Q: How can a nanobody grip a site where acidic and basic side chains mingle with small hydrophobic ones across helices and loops? The target is a Mycobacterium Clp R domain-containing protein.

Target: MPVFETFDMAARAVVTQAHQEARNHGSDHIGTEHLLLGVLSDSSVAATLRSFAVTFDEKIRSRVEDSIGPAGEPQPGYLPFSRRAKLALKRTRMMSESGGLGSVRSTHVLAALMSDGQSAAAQTVLSLGVEPAVLRERALENSAGRQP

Starting nanobody: DVQLVESGGGLVQPGGSLRLSCAASGFTFSTYAMGWFRQAPGKEREFIGAISRRGGNTYYAISERGRFTISRDNSKNTLYLQMNSLRPEDTAVYYCAALRPGYFDFIDPENYAYWGQGTLVTVSS

A: It has to match both charge and shape. All structures and outcomes here come from computational prediction, with no assay behind them. Numbering runs sequentially along each chain, not by an antibody scheme.

Q: Is D108E, in CDR3, likely to harm binding?

A: Yes, likely harmful. D108 forms a salt bridge with target R84, while glutamate reaches both R83 and R84. Those contacts don't explain the loss.

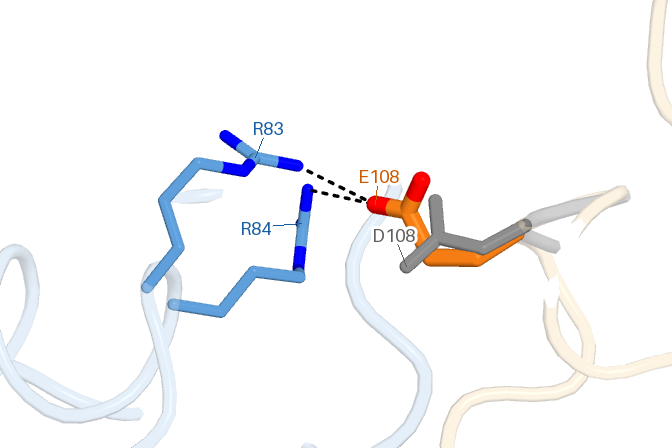
D108E beside target R83 and R84, with the old side chain gray, the new orange and target residues blue. Only one of the repeated predictions is pictured each time, with dashes for its possible hydrogen bonds; only those that persist from model to model count as bonds in the text.

Q: Would G55K, in CDR2, make the binder better?

A: Probably not; it looks unchanged. Glycine has no steady contact, whereas lysine hydrogen-bonds to target S62 and lies against D66. Despite these additions, the start remains the running best.

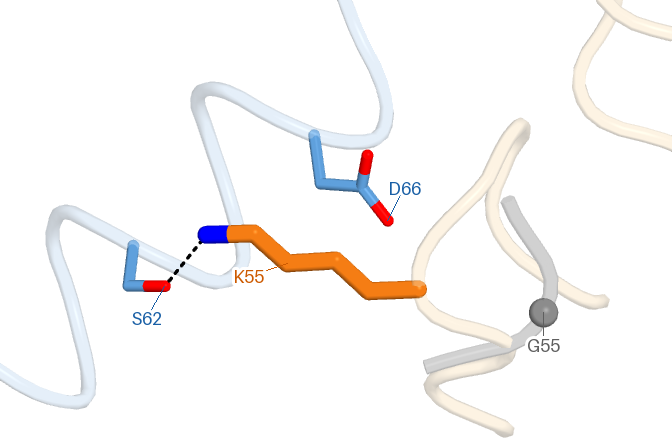
G55K near target S62 and D66, with the old binder laid onto the new pose.

Q: So if I introduce F104N and D105Q, does binding go down?

A: Yes, predicted binding drops sharply. F104 had nestled among target E33, V64, A120 and A121, and D105 had hydrogen-bonded to target T32. The variant has no reliable placement.

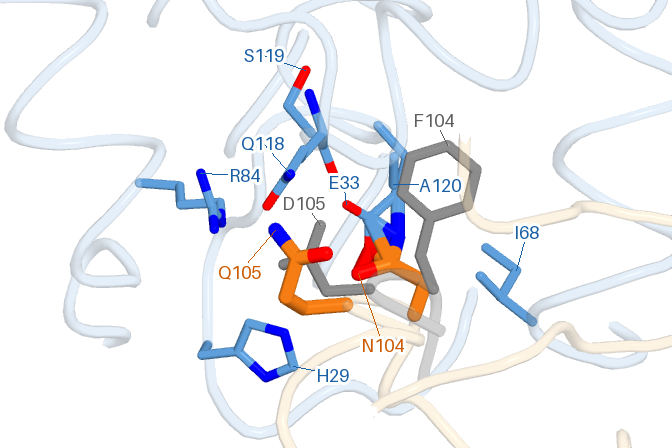
F104N and D105Q near target E33, R84 and A120.

Q: How do N57Y, Y103R and D108S affect binding?

A: Negatively, and strongly so in the prediction. The original residues bond to target R63 and D66, D28, and R84 respectively. The new arrangement is too uncertain to interpret.

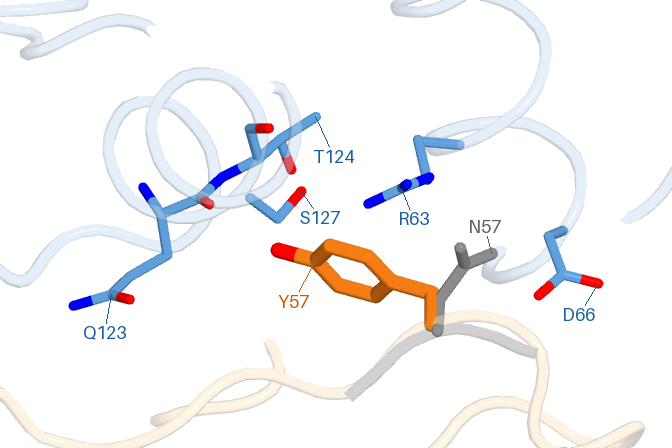
N57Y near target R63 and D66, with the variant laid onto the earlier pose.

Q: Would R53Y, I107S and D108S help or hurt?

A: Hurt badly, by prediction, leaving no dependable pose. R53 only grazed the target, but I107 and D108 both met target R84, which short serines may fail to hold.

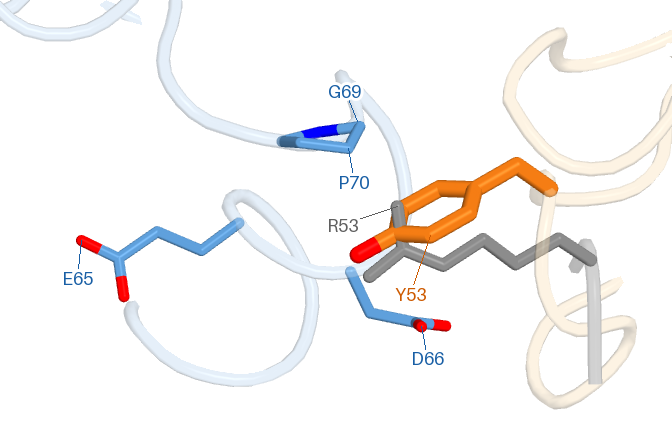
R53Y near target D66, G69 and P70.

Q: Are D105W and D108Y likely to be harmful?

A: Yes, likely very harmful. Bulky aromatics replace the acids that engaged target T32 and R84, and no trustworthy complex emerges.

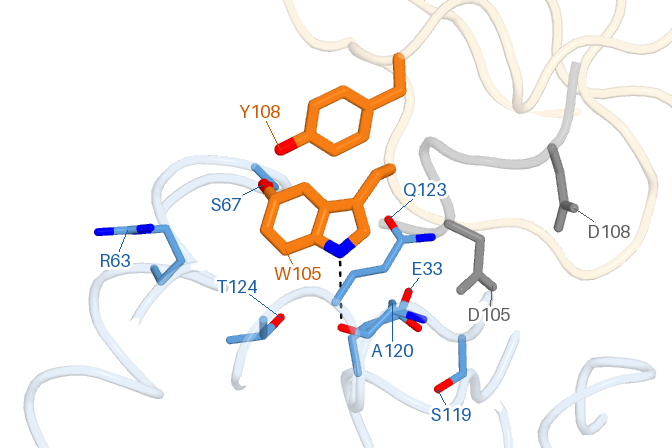
D105W and D108Y near target E33, R63 and Q123.

Q: Would G55K with D105E make the binder better?

A: Probably, yes, and both enter the running best. K55 again meets target S62 and D66. D105 sat near target E33, a like charge; E105 keeps the hydrogen bond to target T32, adds one to the A120 backbone and forms a salt bridge with R84. Since G55K alone is neutral, the acid's longer reach probably matters, perhaps with help from lysine.

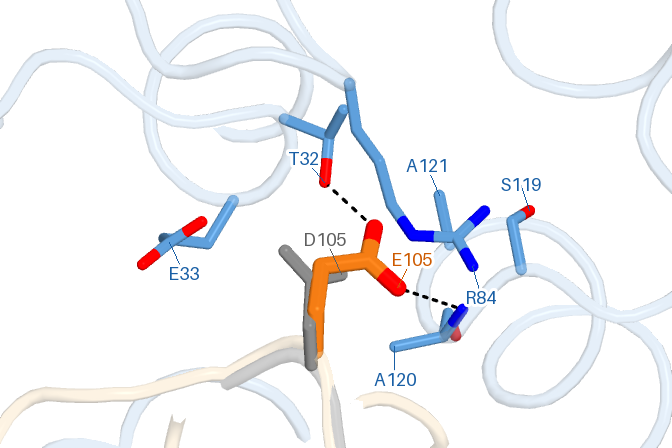
D105E among target T32, E33, R84 and A120.

Q: If I add T31D, G102R and Y103R, does binding go down?

A: No, predicted binding goes up, and all three carry forward. Position 31 has no steady contact either way. Where G102 only brushed the surface, R102 rests on target G26 and pairs backbones with I68. R103 keeps tyrosine's packing against target H29 and adds a salt bridge to D28. Positive charge plausibly suits this loop, but no replacement can be credited alone.

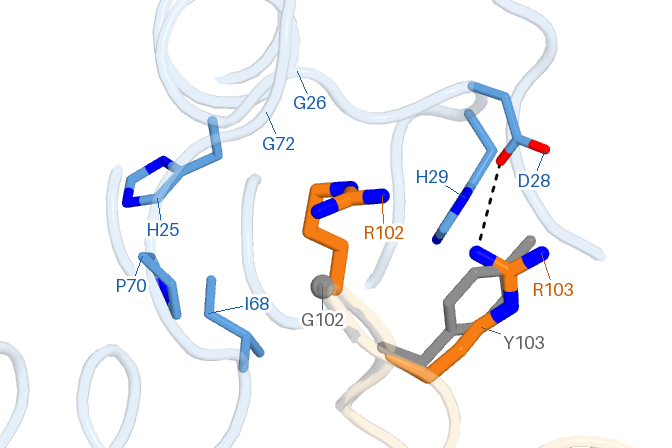
G102R and Y103R near target G26, D28, H29 and I68.

Q: What's the effect of R54L, R102Y and F104G?

A: Strongly negative, as modelled. Positions 54 and 102 keep their backbone bonds, but glycine gives up all of F104's packing, which by now includes target I68. That missing ring is the likeliest cause.

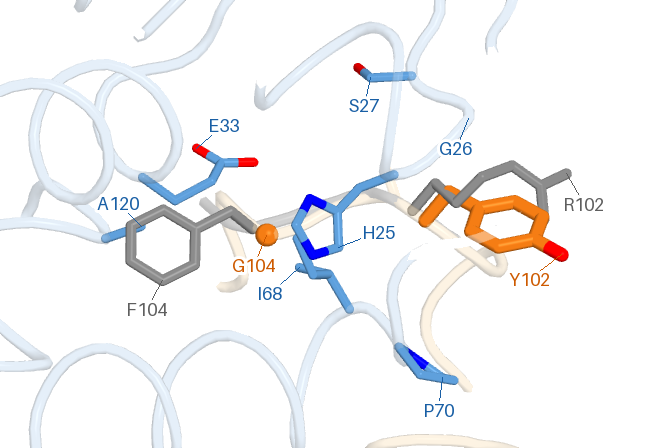
R102Y and F104G near target H25, G26, E33 and I68.

Q: Would R53Y and R102Y help or hurt?

A: They are predicted to hurt greatly. In the running best, R53 holds target D66 through a salt bridge and hydrogen bonds, while Y53 merely skims it. Y102 stays on target G26 but loses the backbone bond to I68. Either loss could matter.

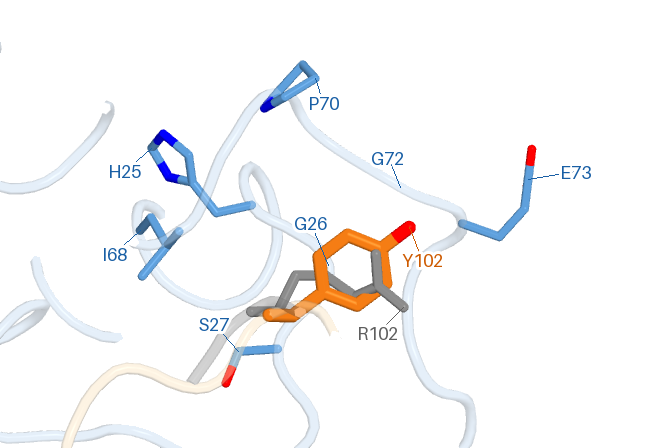
R102Y near target G26, I68 and P70.

Q: Are K55G, F106W and D108K likely to be harmful?

A: Yes, likely severely so, and the pose becomes uncertain. K55 had met target S62 and D66, and F106 target A120 and Q123. D108 had paired with target R83 and R84, which may repel lysine.

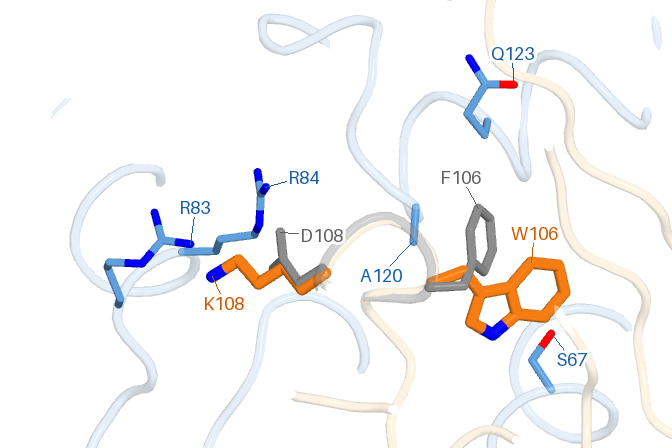
F106W and D108K near target R83, R84, A120 and Q123, with the variant laid onto the earlier pose.

Q: Would R102G with D108K improve the binder?

A: Probably not; it looks far worse. This removes the arginine beside target G26 and reverses the charge facing R83 and R84. No credible pose shows what contacts remain.

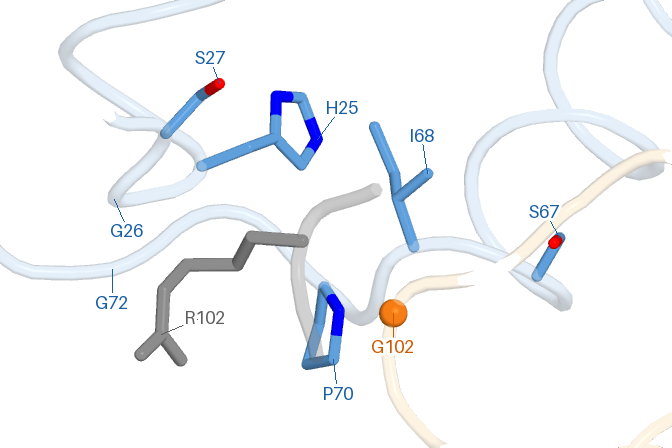
R102G near target G26 and I68.

Q: If I introduce F104L alone, does binding go down?

A: Yes, it is expected to drop. Leucine still meets target V64, I68 and A120 and gains S67, but loses A121, and binder F106 loses its packing. Hydrophobicity alone seems insufficient; the broad ring may fill the space better.

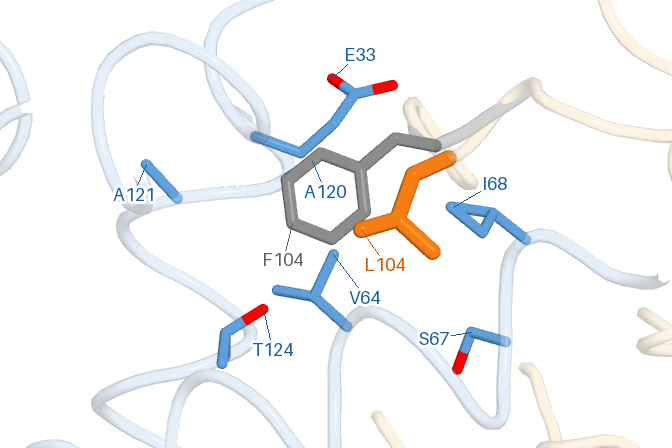
F104L among target V64, I68, A120 and A121.

Q: What's the effect of A33S, F104D and I107P?

A: Very negative, in the prediction. Binder S33 gains a hydrogen bond to the target S67 backbone, and P107 touches target Q118 as isoleucine did. But D104 trades most of the ring's packing for a negative charge beside target E33, a probable penalty.

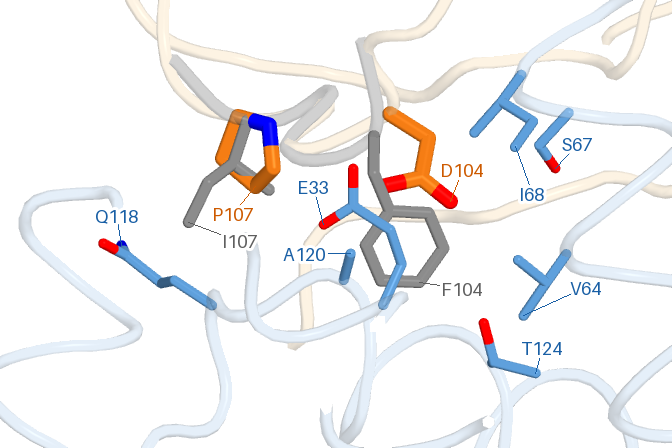
F104D and I107P near target E33, I68 and Q118.

Q: Would F104S help or hurt?

A: Hurt, with a large predicted loss. Serine hydrogen-bonds to target E33 but abandons V64, I68, A120 and A121. This single replacement suggests that a polar bond cannot repay the lost nonpolar packing.

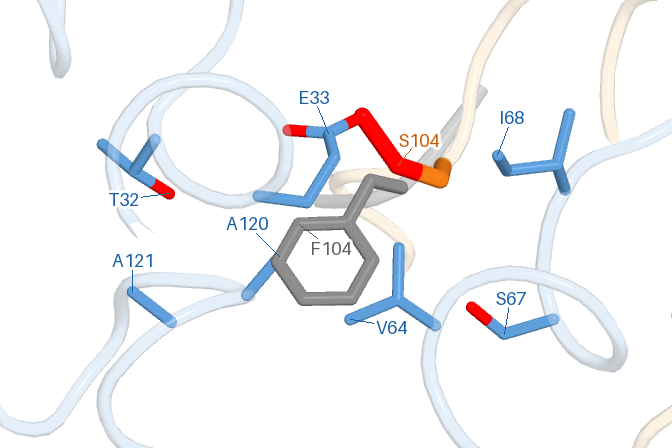
F104S among target E33, V64, I68 and A120.

Q: Are R53H, R103Q and F106I likely to be harmful?

A: Yes, likely very harmful. H53 lets go of target D66, Q103 loses the salt bridge to target D28, and I106 leaves target A120 and Q123. Their shares of the damage can't be separated.

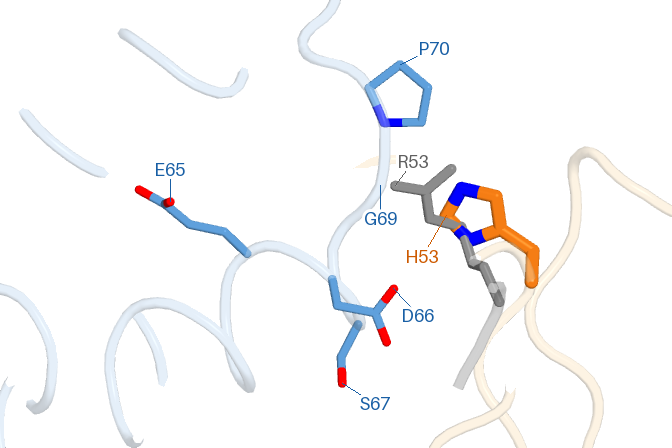
R53H near target D66, G69 and P70.

Q: Would F106L and D108T make the binder better?

A: Probably not; it looks much worse. Neither new residue makes steady contact, so the packing against target A120 and Q123 disappears along with the salt bridges to R83 and R84.

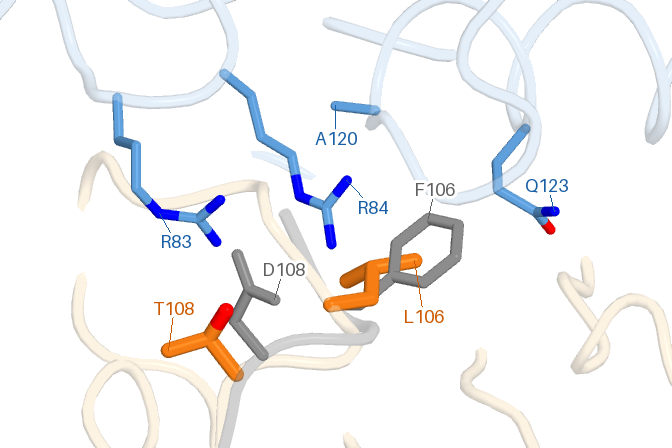
F106L and D108T near target R83, R84, A120 and Q123.

Q: If I introduce N57Y alone, does binding go down?

A: No, computed binding goes up, making this the running best. Asparagine touched only target R63 at this stage. Tyrosine spreads across target S62, R63 and D66 and hydrogen-bonds to S62, so it probably covers this helix better. Its earlier poor showing may reflect the accompanying replacements or the different background.

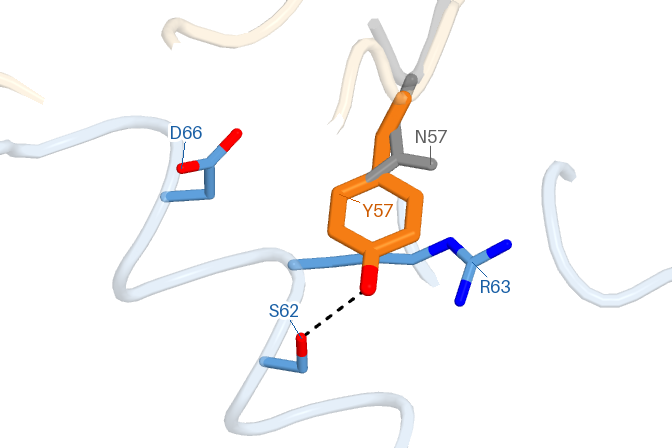
N57Y against target S62, R63 and D66.

Q: Which design is best overall?

A: The one carrying T31D, G55K, N57Y, G102R, Y103R and D105E. It is predicted to bind far better than the start, with a confidently modelled interface.

Final nanobody: DVQLVESGGGLVQPGGSLRLSCAASGFTFSDYAMGWFRQAPGKEREFIGAISRRKGYTYYAISERGRFTISRDNSKNTLYLQMNSLRPEDTAVYYCAALRPRRFEFIDPENYAYWGQGTLVTVSS

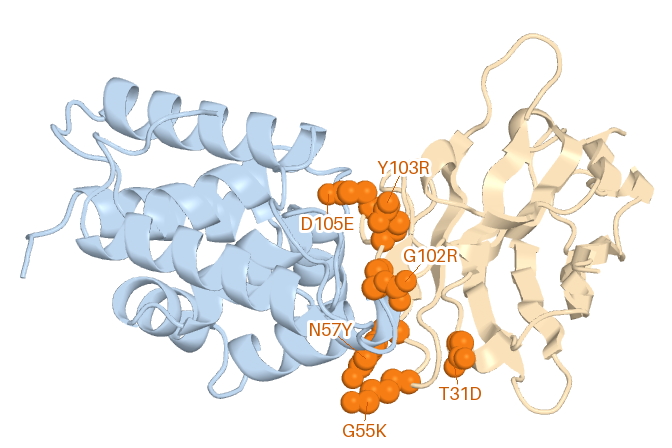
The whole final complex, with the target pale blue, the binder pale orange and side chains that differ from the start as orange spheres.

Q: What does this target want from a binder?

A: In CDR3, the predictions favor an aromatic core flanked by matched charges. The clearest preference is phenylalanine at 104, against target V64, I68, A120 and A121. Glutamate at 105 suits target T32 and the A120 backbone, and aspartate at 108 suits target R84. F106, R102 and R103 also appear useful, though that evidence comes only from combined replacements.

In CDR2, they favor tyrosine at 57 along the target helix and, less certainly, arginine at 53 beside target D66.

They disfavor smaller or polar residues at 104, and every variant that gives up F106 or D108 fares worse, even with glutamate at 108. Extra contacts alone are no assurance of better predicted binding.